The target is a bacterial Rrf2 family transcriptional regulator.

Target sequence: MISRKTEYALKALTYLAKCHGRGPVLISDLATAENIPKKFLETILLALRKGNILKSRIGKGGGYQLAFSPGEITIGMVVRVLEGDFSPVQCLGKNGPGYLDECCDLESCGIKFVMLDVKSAISSVMDKTTLSDMIRRSQAAQLHRANTIDYSI

Starting binder sequence: PSNFSEEQKQIFGRYNWARILGDDEEVEDAARELGMSPDELDRMAEEDEDAQDIFDRYLDRLMQ

Here is the predicted structure of the unmutated complex.
Amino acid sequence: MISRKTEYALKALTYLAKCHGRGPVLISDLATAENIPKKFLETILLALRKGNILKSRIGKGGGYQLAFSPGEITIGMVVRVLEGDFSPVQCLGKNGPGYLDECCDLESCGIKFVMLDVKSAISSVMDKTTLSDMIRRSQAAQLHRANTIDYSI
Amino acid sequence: PSNFSEEQKQIFGRYNWARILGDDEEVEDAARELGMSPDELDRMAEEDEDAQDIFDRYLDRLMQ
Repeated sequence: MISRKTEYALKALTYLAKCHGRGPVLISDLATAENIPKKFLETILLALRKGNILKSRIGKGGGYQLAFSPGEITIGMVVRVLEGDFSPVQCLGKNGPGYLDECCDLESCGIKFVMLDVKSAISSVMDKTTLSDMIRRSQAAQLHRANTIDYSI
Repeated sequence: PSNFSEEQKQIFGRYNWARILGDDEEVEDAARELGMSPDELDRMAEEDEDAQDIFDRYLDRLMQ
């Protein structure tokens, strides 16, 4: 499912989206701001650059930045770069043992159709959700929490 | 930096990576190995049209 690598990647991308238009960001600054282990962040940002979600800029004021606006980068793009082609079940993968299409019995066909529908639903949500959308949802949730009195301890 | 040897291109990559990491010690070490000041290297990075491509190839090798 979603790995720790992808969770940290989305944290880093949220920060970069908030900085979008204000120049590239150094890895050290990003690691500090989001409390991400620097070596782990290095690996994540290299992968995102290879996947064309980020670009690096050398020179004075260099660093990493989004390759597109936050409204053009979907969660689905990020997950595919970091996790590969997403499948909710291993047996739907072309390289996985027990590839369901080769089985073609009634129960296997039924399971395949249900799991393809699950994959479609997951993909639909992720492909419709941009970094901008995610940030807006997060900010809205924080505002509601801040306006609600917490009576626990 | 198209005129750099392959060794110099590697060190140029190390320099620019250290810049992005925020590793000042490595920045100075790589600059010394190239025999150039950080100001000269930063100007080269900003002005030479092939500098970014050389760095991108360095990053691709790091991924291997």

All structures and binding outcomes described here are computational predictions, and none has been measured in an assay.

The first trial concerns N16I, which is predicted to weaken binding greatly. In the starting design, which serves as the baseline, N16 of binder helix 1 rests against the target's loop residue I58. With isoleucine, the complex cannot be modelled reliably, so no new contacts can be described. A branched, nonpolar side chain may be a poor replacement for the polar amide beside this loop.

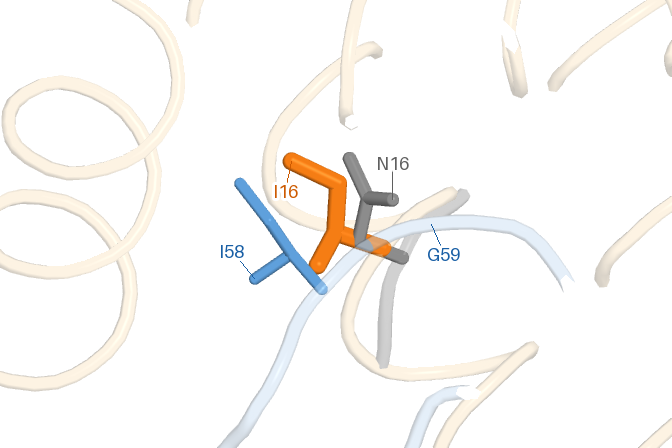
N16I is shown near target I58 and G59, with the old side chain in gray, the new one in orange and target residues in blue. The close-ups each come from a single predicted structure, whose polar contacts are dashed; only those that persist from model to model count as bonds in the text.

According to the prediction, the Q52L variant binds about as well as the baseline. Q52, in binder helix 4, hydrogen bonds to the backbone of target S56 and I58, whereas leucine makes nonpolar contact with I58. This contact, along with small adjustments elsewhere, may offset the lost bonds. The baseline keeps Q52.

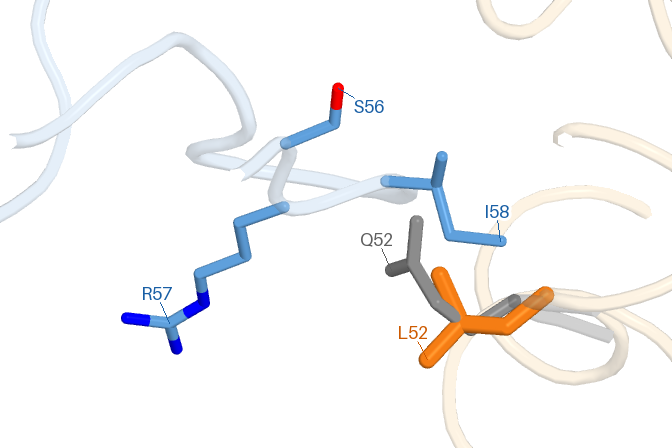
Q52L is shown with target S56, R57 and I58.

The computed result for I20T with D60V is a large loss. In binder helix 1, threonine retains the main-chain hydrogen bond to target I27 and the contacts with G63 and Y64, but no longer packs against I27. In helix 4, valine gives up the salt bridge from D60 to target R49. Hydrogen bonds from binder L21 and E46 also disappear. Either substitution could be responsible.

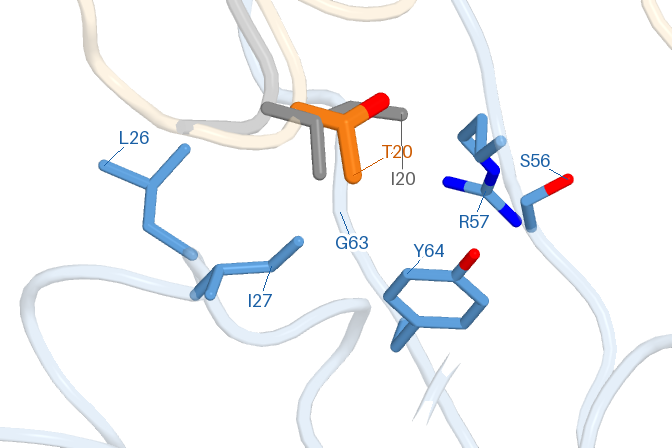
I20T is shown with target L26, I27, S56, R57, G63 and Y64.

The target is predicted to bind the N16S variant less well than the baseline. Serine still touches target I58, but binder E46 loses its hydrogen bond to the backbone of target K60. Since both a small polar residue and a nonpolar one fall short, the position probably favors the particular reach and polarity of asparagine.

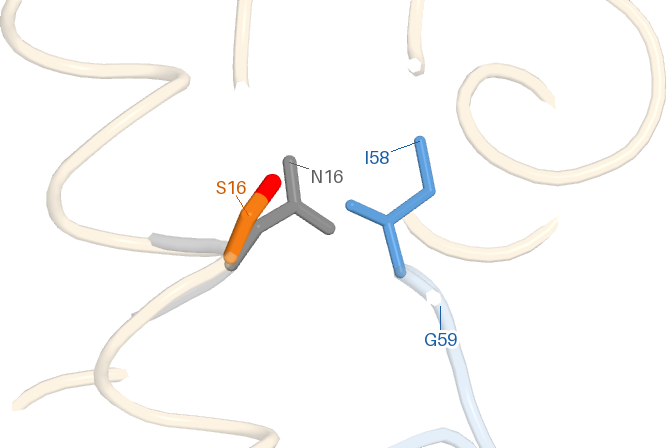
N16S is shown with target I58 and G59.

A variant carrying D42Y and Q52R is expected to fall far behind the baseline. D42, in binder helix 3, only grazes target G59 and K60, while Q52 bonds to the target backbone nearby. The variant yields no reliable bound structure. Added bulk or a more positive charge near the target's R57 and K60 could be the cause, but the two substitutions cannot be separated.

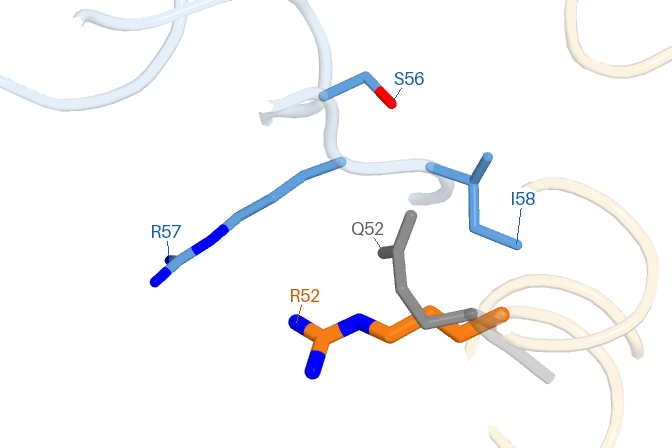
Q52R is shown with target S56, R57 and I58.

The next trial concerns L21A, which improves predicted binding. L21, in binder helix 1, lies against target I27, K38 and E42, and its backbone hydrogen bonds to S28 and K38. Alanine keeps only the bond to K38, while binder M63 gains contact with target K50. The lost contacts do not explain a gain, but leucine may be poorly matched to the charged K38 and E42. L21A enters the baseline.

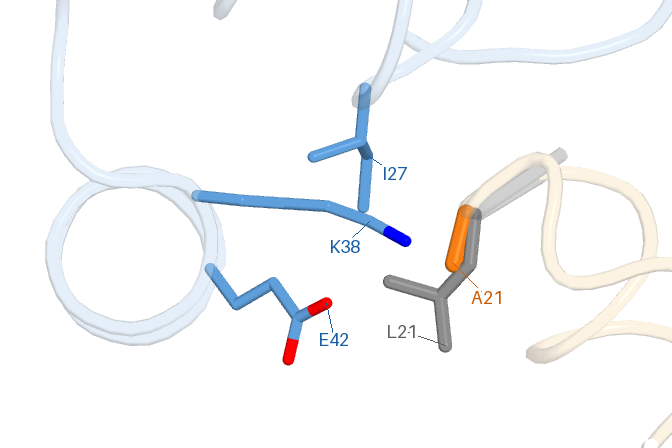
L21A is shown with target I27, K38 and E42.

In the prediction, D39E binds much as the baseline does. Neither aspartate nor the longer glutamate at this position in binder helix 3 makes persistent contact with the target. The substitution preserves the charge and is not retained.

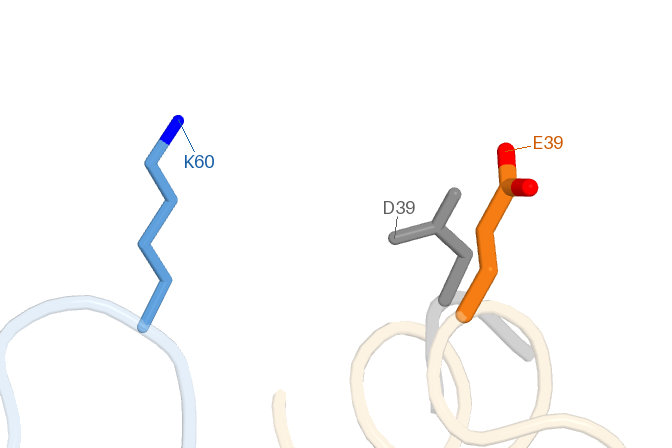
D39E is shown with target K60.

For D39S with L62R, the computed outcome is essentially no change. Serine, like aspartate, stays clear of the target. In binder helix 4, L62 only brushes target L46, and arginine packs against it more fully, presumably through its aliphatic stem. The added contact brings no evident benefit, and neither substitution is kept.

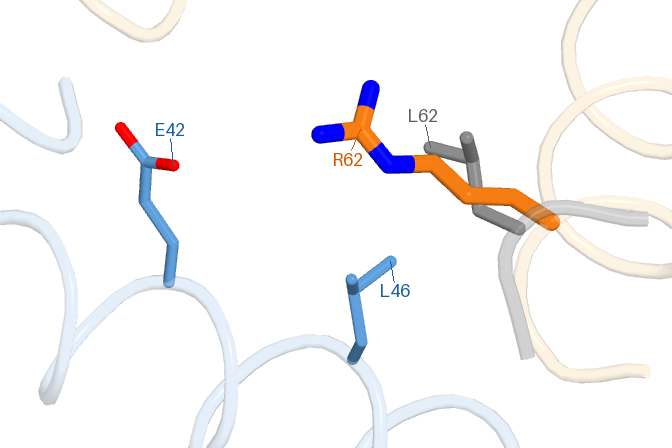
L62R is shown with target E42 and L46.

The modelled target associates less readily with the L59H variant than with the baseline. L59, in binder helix 4, lies against target L46 and R49. Histidine keeps these contacts and adds packing and a hydrogen bond with target Y64, while the backbone of binder D56 loses a hydrogen bond to R49. The new bond may not repay the cost of placing a polar ring on a largely nonpolar patch. L59 stays.

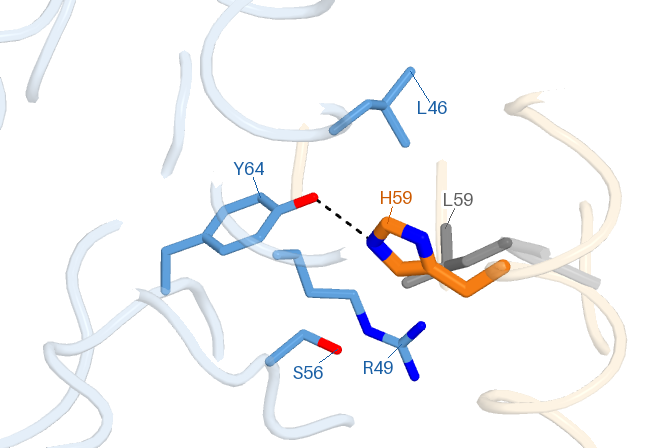
L59H is shown with target L46, R49, S56 and Y64.

D39L is expected to finish level with the baseline and is not adopted. Leucine makes no lasting contact with the target either. Acidic, small polar and nonpolar residues have now given similar results at binder position 39, consistent with a location outside the interface.

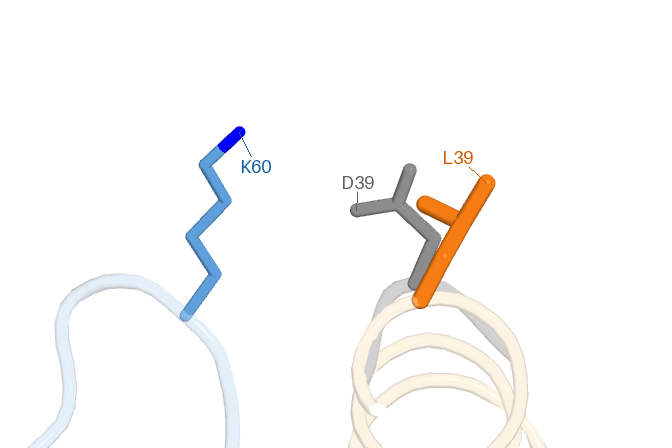
D39L is shown with target K60.

The following trial concerns D23N, which leaves predicted binding about the same. D23 sits in a binder loop and only skims target K38, as does asparagine. Removing the negative charge has little effect, which suggests that any attraction to this lysine contributes little. The baseline keeps D23.

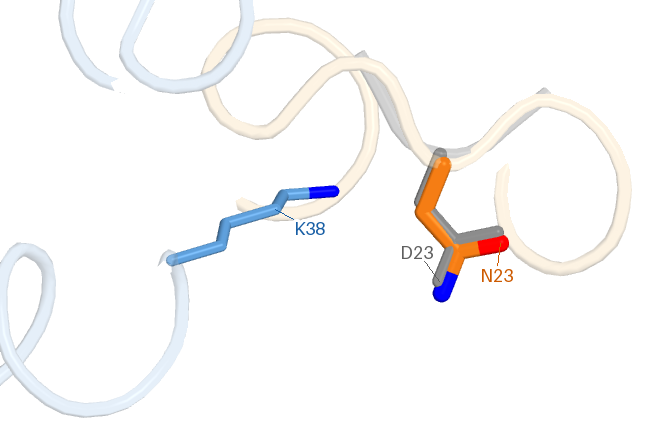
D23N is shown with target K38.

According to the prediction, the W17Y variant binds better than the baseline. W17, in binder helix 1, packs against target I27, E42, L46 and Y64. Tyrosine retains the contacts with I27 and E42 and adds a hydrogen bond to E42, although binder F12 loses contact with target I58. A hydroxyl that pairs with the carboxylate appears to be worth more than the broader surface of tryptophan. W17Y joins L21A in the baseline.

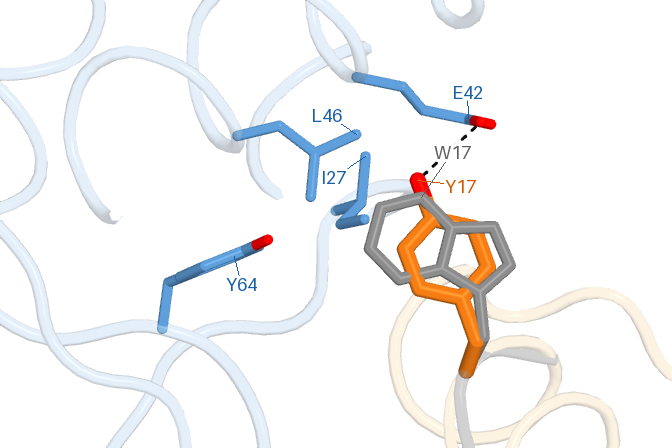
W17Y is shown with target I27, E42, L46 and Y64.

The computed result for F55Y is no appreciable change. Both aromatic rings, in binder helix 4, rest on target I58, and binder I20 also reaches I58 in the variant. The added hydroxyl forms no hydrogen bond with the target, so the ring probably does the work in both cases. F55 is retained.

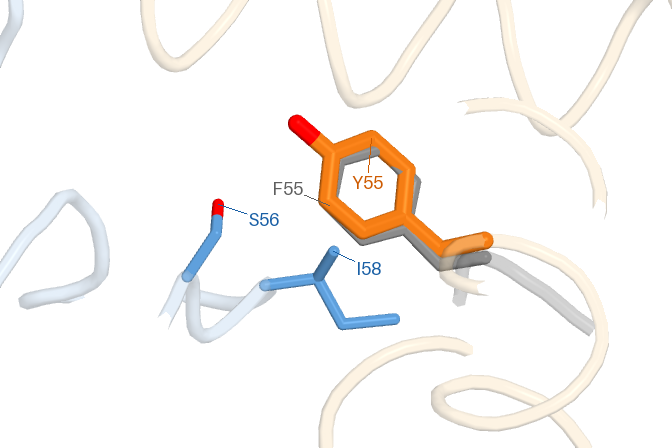
F55Y is shown with target S56 and I58.

The target is predicted to bind a variant with I20M and A21R more readily than the baseline. Methionine preserves the main-chain hydrogen bond to target I27 and the packing on I27, G63 and Y64. Arginine restores contact with target I27, K38 and E42, and its backbone bonds to S28 as well as K38. Unlike leucine, it offers a charged tip that may suit the surroundings of E42.

Elsewhere, binder F12 regains target I58, binder N16 bonds to the backbone of target G59, and binder R19 meets target K60, while binder E46 loses its bond to that lysine's backbone. Neither substitution can be credited alone, and both enter the baseline.

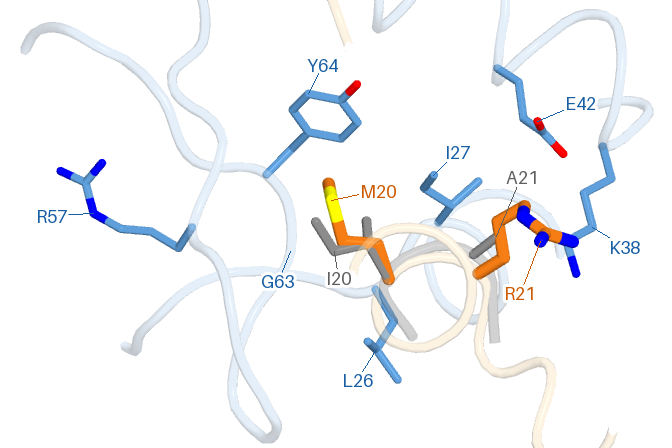
I20M and A21R are shown with target L26, I27, K38, E42, R57, G63 and Y64.

R19Q with A45G is expected to come out even with the baseline. R19, in binder helix 1, packs on target K60, and A45, in helix 3, on target I58. Both replacements make only glancing contact. Binder M20 gains a main-chain bond to target S28, while binder N16 and R21 lose their bonds to G59 and S28. The side-chain contacts at positions 19 and 45 seem peripheral, and the pair is not kept.

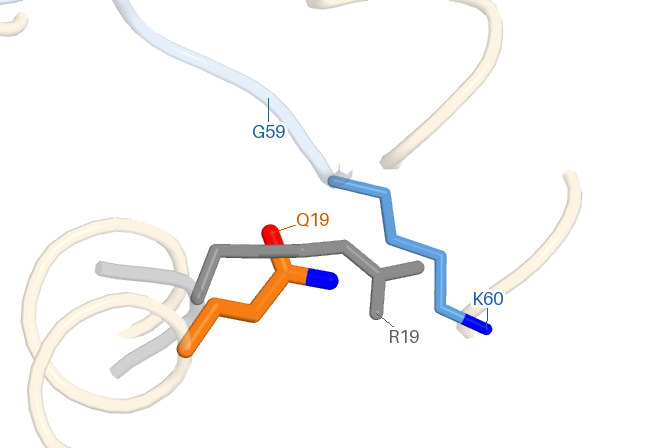
R19Q is shown with target G59 and K60.

The next trial concerns D60Y, which has little effect on predicted binding. Tyrosine gives up the salt bridge to target R49 and finds no stable contact of its own. Among other shifts, binder M63 now packs on R49 and binder D42 bonds to the backbone of target K60. The bridge appears dispensable, perhaps because binder D56 also pairs with R49. This points to I20T as the likelier cause of the earlier loss with D60V, although valine alone is untested. D60 remains.

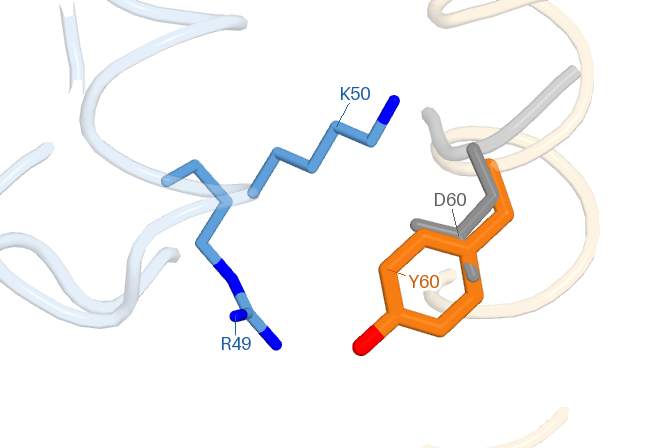
D60Y is shown with target R49 and K50.

In the prediction, M20K binds far worse than the baseline. Lysine loses the main-chain hydrogen bond to target I27 and the packing on I27, G63 and Y64. It instead bonds to the backbone of target G59 and lies against G62, while binder R21 loses its packing on target K38. The charged side chain probably cannot settle into the nonpolar site that isoleucine and methionine occupy. M20 is kept.

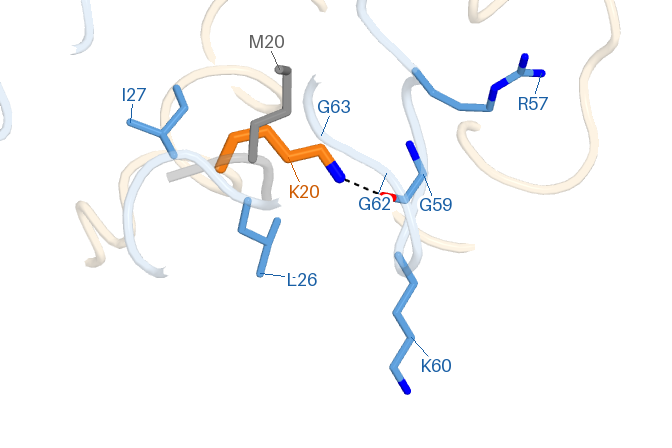
M20K is shown with target L26, I27, R57, G59, K60, G62 and G63.

For M63A, the computed outcome is close to no change. M63, near the end of binder helix 4, covers target L46, A47 and K50, whereas alanine only just reaches L46 and K50. Several contacts in binder helix 1 shift, and binder D56 packs against target R49. The methionine seems to add little at this edge of the interface, and the baseline is unchanged.

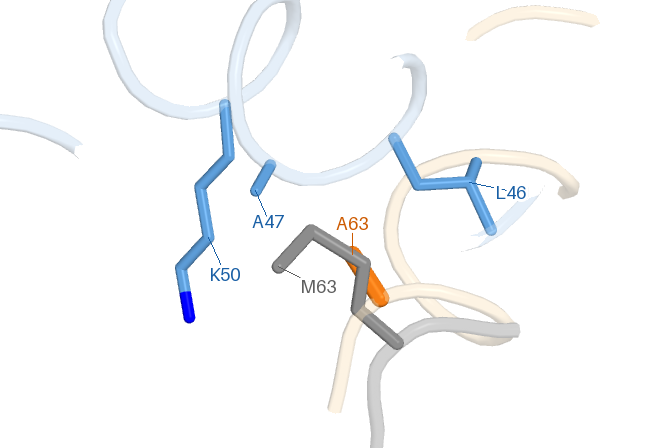
M63A is shown with target L46, A47 and K50.

The best design overall differs from the start by W17Y, I20M and L21R, all in helix 1, with position 21 having passed through alanine. It is predicted to bind far better than the starting design, and its interface is modelled with confidence.

Final binder sequence: PSNFSEEQKQIFGRYNYARMRGDDEEVEDAARELGMSPDELDRMAEEDEDAQDIFDRYLDRLMQ

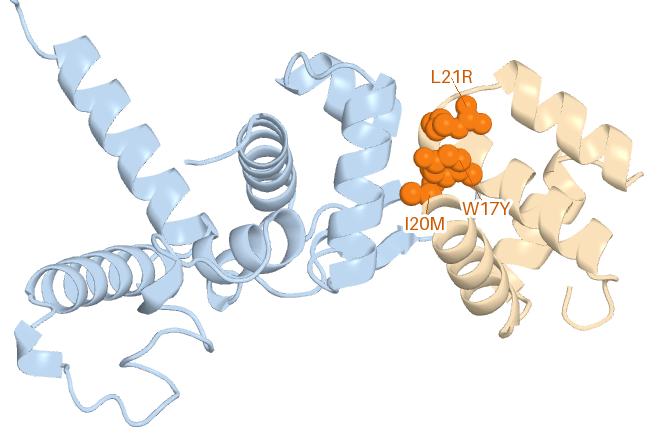
The final complex is shown with the target in pale blue, the binder in pale orange and the side chains that differ from the start as orange spheres.

The predictions favor a binder whose helix 1 fits closely around target I27. Binder position 20 calls for a sizeable nonpolar side chain, methionine or isoleucine, that packs on target I27, G63 and Y64 while its backbone bonds to I27. Position 17 favors tyrosine, which hydrogen bonds to target E42, and position 16 favors asparagine beside target I58 and G59. At position 21, alanine is preferred to leucine, and arginine does well in combination with M20.

In binder helix 4, the predictions favor leucine at position 59 against target L46 and R49. They accept either phenylalanine or tyrosine at 55 and either glutamine or leucine at 52, both facing target I58. Binder positions 19, 23, 39, 45, 60, 62 and 63 each tolerate at least one replacement without a gain. The substitutions to avoid are lysine at 20, isoleucine or serine at 16, histidine at 59, and the pairs I20T with D60V and D42Y with Q52R. Overall, the predictions reward side chains that match the polarity of the target surface beneath them more consistently than they reward added contacts.